# Fitting an antibody to the helices of a repeat protein

A helical surface that mixes charged side chains with leucines and methionines poses two problems for a binder. It has to cover the greasy patches, and it has to replace the hydrogen bonds that nearby polar groups lose when water is pushed aside. Here that surface belongs to a tetratricopeptide repeat-domain-containing protein from Pezizomycotina, and the binder is an antibody Fv.

The target sequence: MNRRALDGREKALGKDHPDTLTSVSNLAGVLRHQGKYEEAEAMHRWALDGREKALGKDHPHICTSICSLAYLCHKQNRLDETDKLYGNALNGFRKVLGPSHPTTLACEGHYASLSKEMAAMR

The starting design: VH: QVQLVQSGAEVKKPGASVKVSCKAFGYIGNPGMIHWVRQAPGQGLEWVGWIHLYAGKTNYAQKFQGRVTMTRDTSISTAYMELSRLRSDDTAVYYCARLSYEKKANDIWGQGTMVTVSS VL: DIQMTQSPSSVSASVGDRVTIACRASESIDNYLNWYQQRPGKAPQLLIYAASNLHSGVPSRFSGSGSGTDFTLTINSLQPEDFATYYCQQIDAYPLTFGGGTKLEIK

All structures here are predicted, and every verdict on binding is computed from them rather than measured. Antibody residues carry HC or LC for heavy or light chain, numbered sequentially along each; residues without a prefix belong to the target. Each design is made from, and compared with, the best so far, called the incumbent.

## The edges of the site

Does a design with HC Ile28→Glu and LC Asp30→Ser outperform the start? Yes, it is predicted to bind better, and it becomes the incumbent. HC Ile28 rests against Lys84, whereas the glutamate only grazes Asn88, and the serine gives up a salt bridge to Arg122. These thinner contacts don't explain the gain, and neither change can be credited alone.

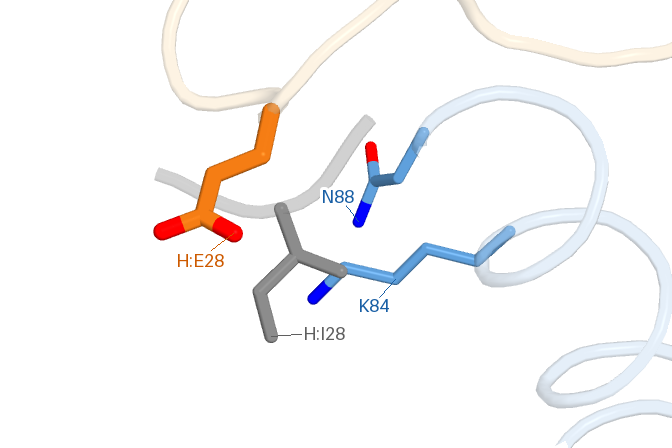
HC Ile28→Glu with Lys84 and Asn88, showing the old side chain in gray, the new one in orange and target residues in blue. These views use one predicted model apiece and draw its polar contacts as dashes; some don't hold up in repeat predictions, and the text doesn't count them.

## CDR-H3 and the target's Asp80

How is binding affected by HC Leu99→Ile? Hardly at all in the prediction, so the incumbent stays. The leucine just brushes Asp80 and the isoleucine makes no lasting contact, which suggests that the target has little to sense in this swap.

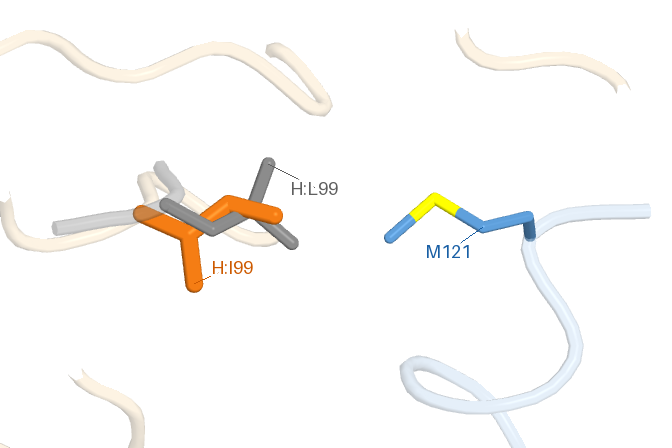
HC Leu99→Ile with the target's Met121.

Is a design with HC Ser100→Ala and HC Glu102→Pro a tighter or a looser binder? It is predicted to be far looser, with no reliable bound arrangement. In the incumbent, the serine hydrogen-bonds to Asp80, while the glutamate lies along Arg78, Leu79 and Asp80 and bonds to the backbone of the latter two, despite the nearby negative charge. Neither new side chain can make those bonds, and proline also constrains the loop, so either change could be responsible.

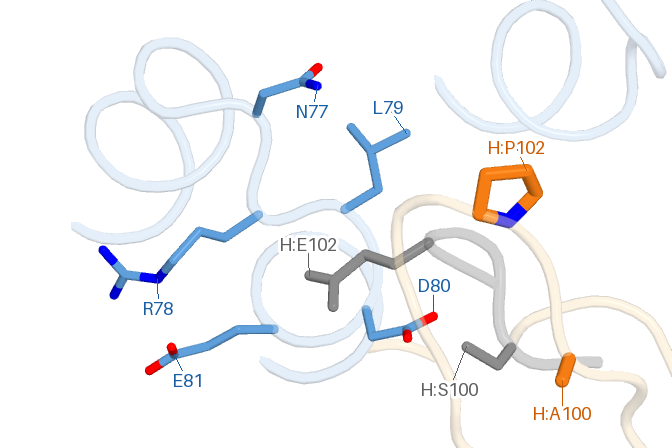
HC Ser100→Ala and HC Glu102→Pro laid onto the incumbent's pose, with target residues Asn77 through Glu81.

Is the effect of HC Tyr101→Glu and HC Lys104→Phe on affinity positive, negative or null? The computed effect is strongly negative, and again the antibody cannot be placed with confidence. The tyrosine had nestled against Leu79, Asp83 and Met118, and the lysine had bonded to the Met121 backbone. A carboxylate probably sits badly between hydrophobic residues and an aspartate, though losing the lysine may also count.

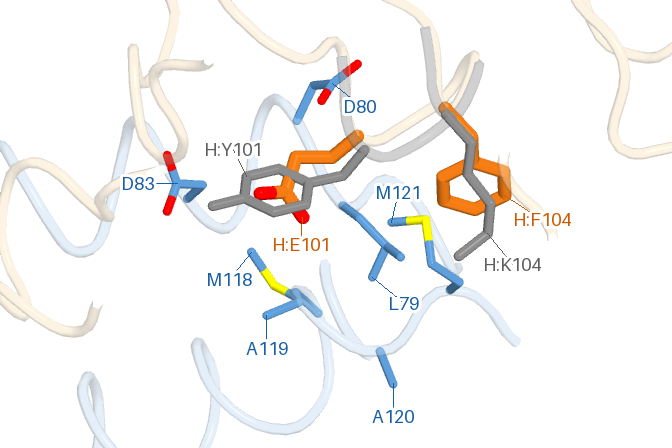
HC Tyr101→Glu and HC Lys104→Phe laid onto the incumbent's pose, with Leu79, Asp83, Met118 and Met121.

Does HC Tyr101→Phe with LC Ile91→Ser outperform the incumbent? No, they are predicted to perform alike, and neither change is kept. Phenylalanine preserves the tyrosine's contacts, and both residues at LC position 91 only skim Met121. Elsewhere, bonds to Asp83 and Ala119 give way to others with the target's Lys57 and Arg94, perhaps an even trade.

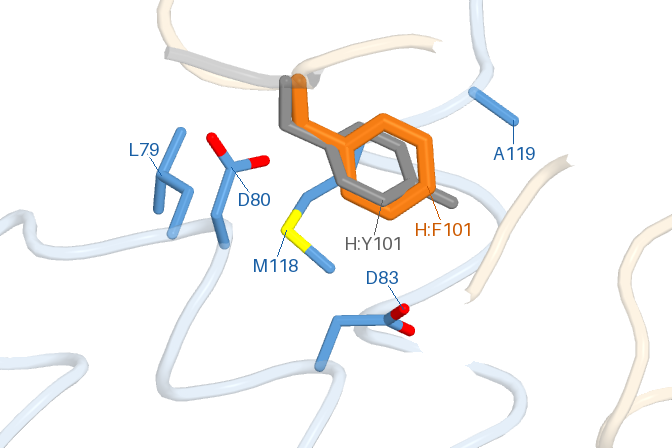
HC Tyr101→Phe with Leu79, Asp80, Asp83 and Met118.

## CDR-H1 along the helices

What does HC Glu28→Ser do to binding? Essentially nothing in the model, so the glutamate stays. Both residues make only glancing contact with Asn88, suggesting that this incumbent doesn't need a charge there.

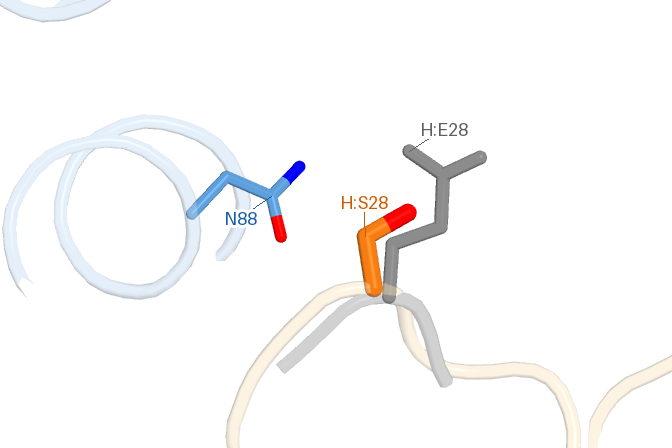
HC Glu28→Ser with the target's Asn88.

Does HC Pro31→Asn make a tighter or a looser binder? A tighter one by prediction, and it is the new incumbent. Proline scarcely reaches Asp83, while asparagine settles against Gly87, where the lack of a side chain presumably leaves room. HC Tyr54 shifts from Gly87 to pack against and hydrogen-bond with Glu108, and HC Tyr101 now reaches Leu114, so part of the benefit may be indirect.

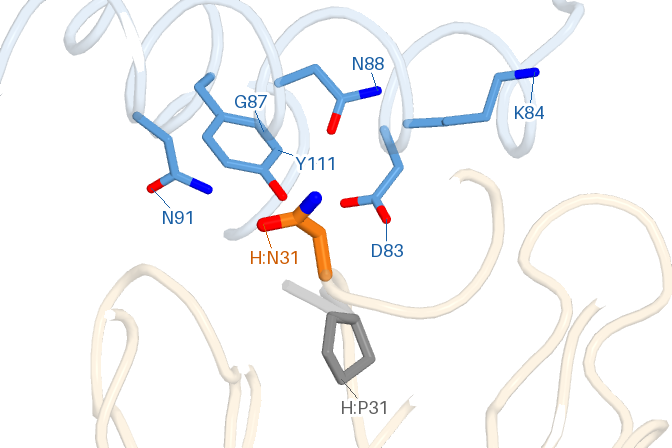
HC Pro31→Asn with Asp83, Lys84, Gly87 and Asn88.

Is the effect of HC Met33→Leu and LC Ile91→Leu positive, negative or null? Negative for predicted affinity, so both are dropped. The methionine lies across Met118 and Ala119, but its shorter, branched replacement holds neither. LC position 91 still meets Met121, making lost reach at HC position 33 the likelier cause, although contacts with Glu108 and Asp80 also go.

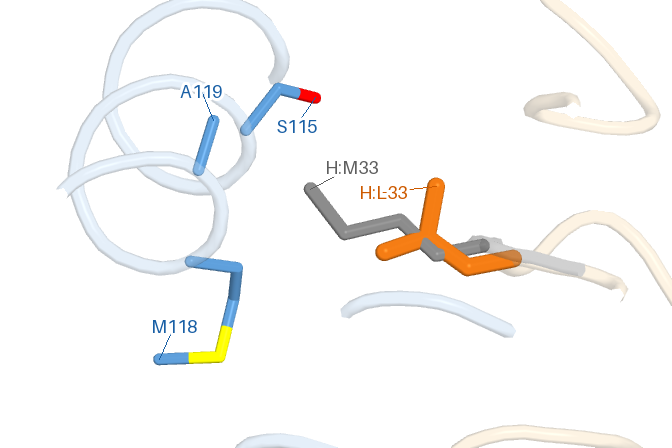
HC Met33→Leu with Ser115, Met118 and Ala119.

Does a design with HC Asn31→His and HC Asn106→Leu outperform the incumbent? Yes, by a large predicted margin, and both changes are carried forward. Where asparagine met Gly87, histidine packs against Asp83 and Lys84 and hydrogen-bonds to Asp83. A flat ring that can donate to a carboxylate seems well suited here. HC position 106 has no lasting target contact before or after, but it could contribute through the shape of its loop.

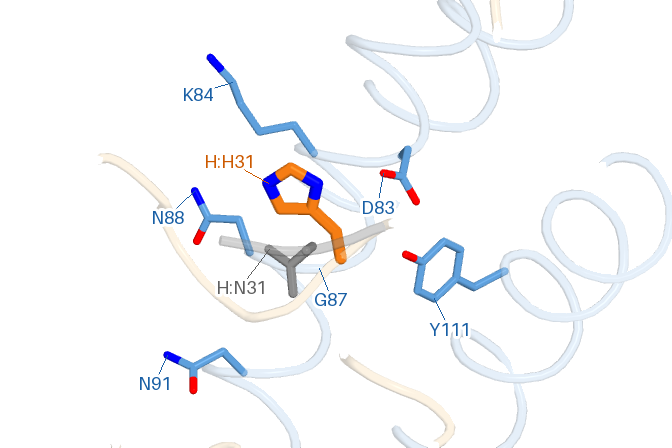
HC Asn31→His with Asp83, Lys84, Gly87 and Tyr111.

## The hydrophobic patch and the light chain

How is binding affected by HC Tyr101→Phe and LC His55→Gln? Negatively, the model says, and the incumbent stands. Phenylalanine keeps Leu79, Asp83 and Met118 but loses Leu114, and the HC Gly32 backbone loses its bond to Tyr111. New LC contacts with Arg122 apparently don't compensate. Neither residue at LC position 55 engages the target, which points tentatively to the missing hydroxyl.

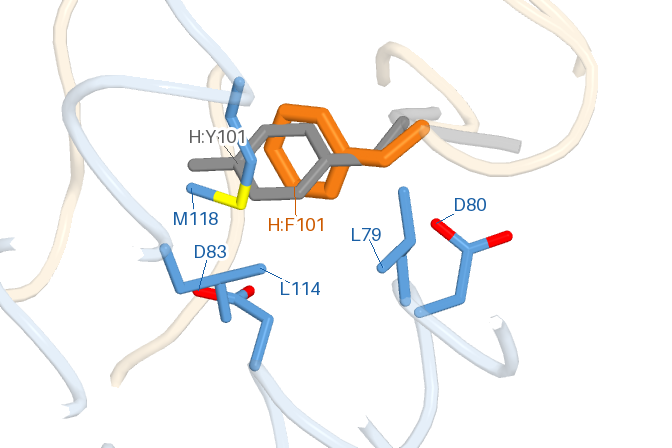
HC Tyr101→Phe with Leu79, Asp83, Leu114 and Met118.

With HC Tyr101→Ile and LC Asp92→Ser, is binding tighter or looser? It is expected to be looser, and neither is kept. Isoleucine holds much of the same patch but misses Leu114, plausibly for lack of length, and the HC Gly32 bond to Tyr111 goes again. The LC change costs only a faint touch on Arg122.

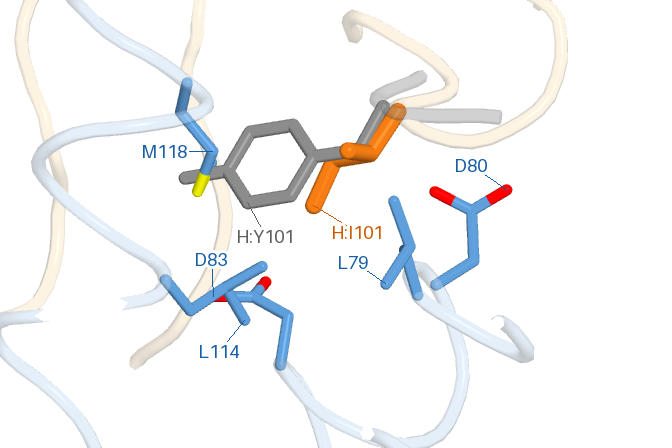
HC Tyr101→Ile with Leu79, Asp80, Leu114 and Met118.

Is the effect of HC Tyr101→Phe and LC Ile91→Gly positive, negative or null? Negative for modelled affinity, leaving the incumbent in place. The ring loses Leu114, and glycine has no side chain to press against Met121 as isoleucine does. Both changes thin the hydrophobic packing, so they may share the cost.

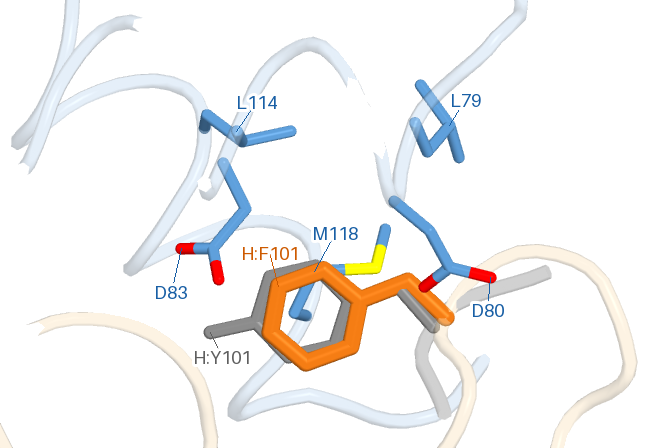
HC Tyr101→Phe with Leu79, Asp80, Leu114 and Met118.

Does HC Gly29→Thr with HC Tyr101→Val outperform the incumbent? No, it is predicted to underperform and is set aside. Valine falls short of Leu114, and threonine brushes only Asn88 where glycine also skimmed Gly87 and Asn91. HC Tyr54 loses its packing against Arg94 and Glu108, hinting at a wider shift in fit.

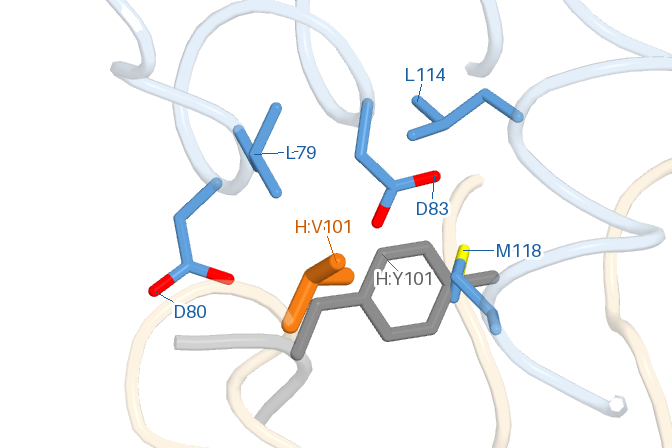
HC Tyr101→Val with Leu79, Asp83, Leu114 and Met118.

How does binding respond to LC Asp92→Gly? It doesn't really, by prediction, and the aspartate stays. Either residue makes only light contact with Met121 and Arg122, so this side chain appears dispensable.

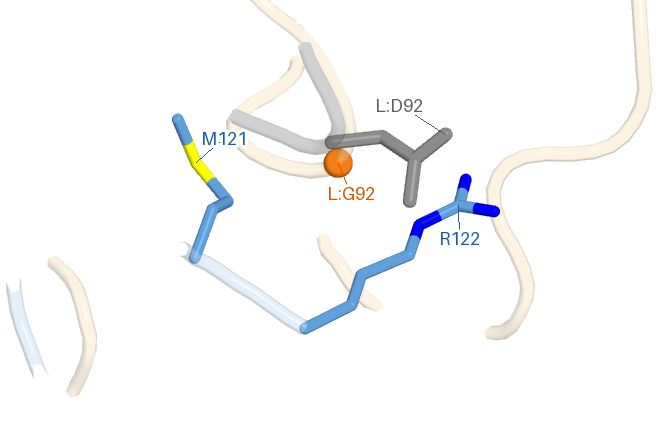
LC Asp92→Gly with Met121 and Arg122.

On this incumbent, do HC Tyr101→Phe and LC Ile91→Ser give a tighter or a looser binder? Far looser in the prediction, so they are rejected. The same pair was neutral earlier, but HC Tyr101 has since gained Leu114 and LC Ile91 has closed on Met121. Both fits now suffer, and HC Met33 also comes away from Met118 and Ala119. A better-packed interface may simply have more to lose, though that doesn't explain why serine fares worse than glycine.

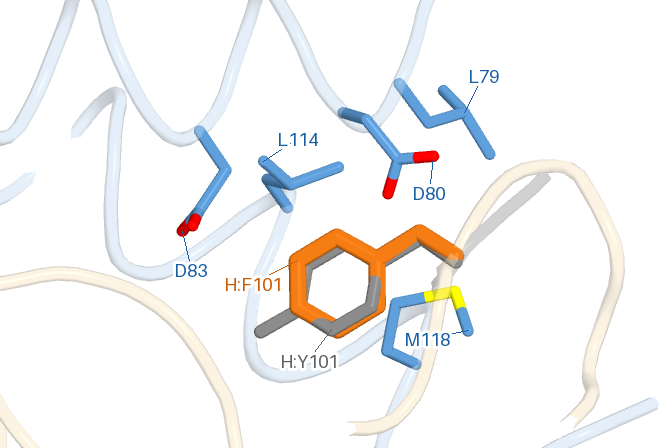
HC Tyr101→Phe with Leu79, Asp80, Asp83, Leu114 and Met118.

## Around the target's Asn88

Is the effect of HC Glu28→Thr and HC His31→Tyr positive, negative or null? Negative for computed affinity, and neither is adopted. In this incumbent HC Glu28 bonds to Asn88 through both side chain and backbone, and threonine loses the backbone link. Tyrosine covers Asp83 and Lys84 but lacks histidine's hydrogen bond, suggesting that a ring alone is not enough. The HC Gly32 bond to Tyr111 and the HC Tyr101 contact with Leu114 also disappear.

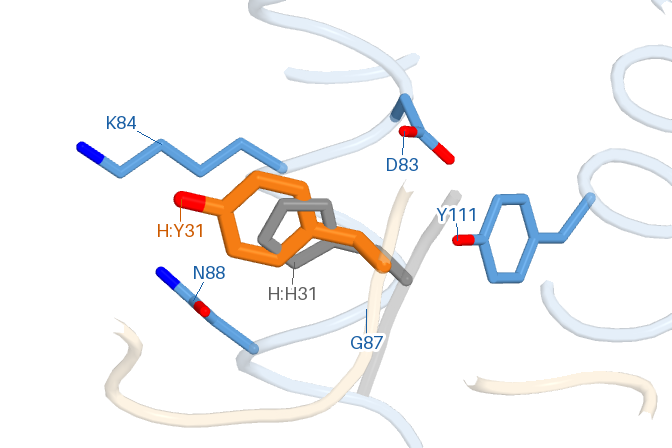
HC His31→Tyr with Asp83, Lys84, Asn88 and Tyr111.

Does HC Glu28→Tyr with HC Tyr101→Phe outperform the incumbent? No, it is modelled to bind less well. The new tyrosine merely grazes Asn88 in place of the glutamate's hydrogen bonds, and phenylalanine again misses Leu114. Either loss could matter, and added LC bonds to Arg122 do not rescue the design.

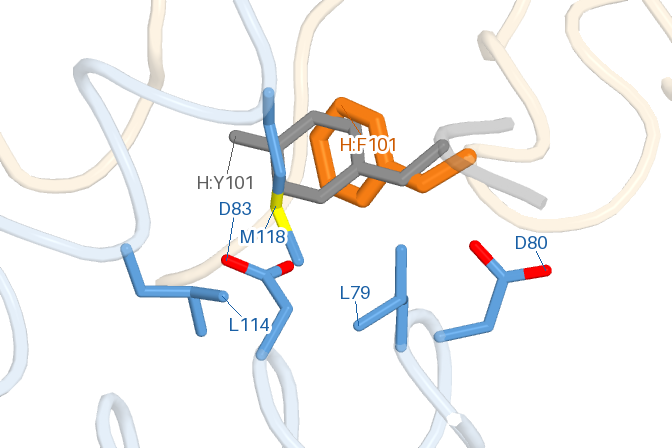
HC Tyr101→Phe with the target's Leu79, Asp83, Leu114 and Met118.

## The interface as a whole

The best design in the series differs from the start by HC Ile28→Glu, HC Pro31→His, HC Asn106→Leu and LC Asp30→Ser. It is predicted to bind far better than the start, with moderate confidence in the modelled interface.

Its sequence: VH: QVQLVQSGAEVKKPGASVKVSCKAFGYEGNHGMIHWVRQAPGQGLEWVGWIHLYAGKTNYAQKFQGRVTMTRDTSISTAYMELSRLRSDDTAVYYCARLSYEKKALDIWGQGTMVTVSS VL: DIQMTQSPSSVSASVGDRVTIACRASESISNYLNWYQQRPGKAPQLLIYAASNLHSGVPSRFSGSGSGTDFTLTINSLQPEDFATYYCQQIDAYPLTFGGGTKLEIK

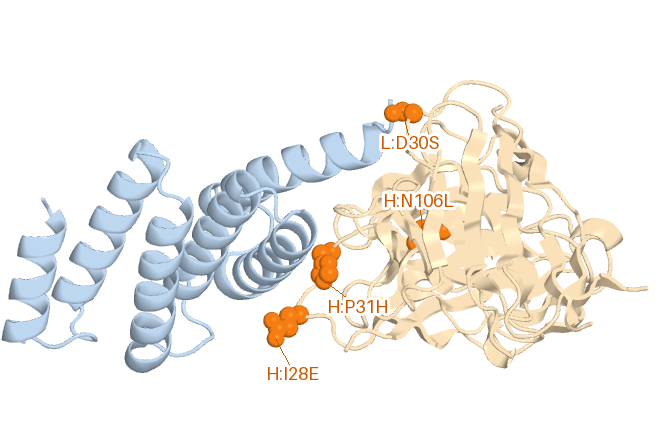
The whole complex, with the target in pale blue, the binder in pale orange and side chains that differ from the start as orange spheres.

Along the polar part of this site, the predictions favor well-placed hydrogen bonds: HC Ser100 to Asp80, HC Glu102 to the neighboring backbone, and a compact donor ring, HC His31, to Asp83. The HC Gly32 backbone links Asp83 and Tyr111, while HC His52 and HC Tyr54 add polar rings around Tyr111, Ser115 and Glu108. A polar residue seems to suit HC position 28, facing Asn88.

Over the hydrophobic part, they favor reach: tyrosine at HC position 101 spanning Leu79, Leu114 and Met118, methionine at HC position 33 across Met118 and Ala119, and a bulky aliphatic residue at LC position 91 joining LC Tyr94 and LC Leu96 around Met121. Extra bonds to Arg122 show no clear benefit.

The predictions argue against stripping the polar side chains from HC positions 100 and 102, putting an acid at HC position 101, or shortening the packing residues once they fit closely. Most of these preferences come from paired changes, so they are firmer for each patch than for any single residue.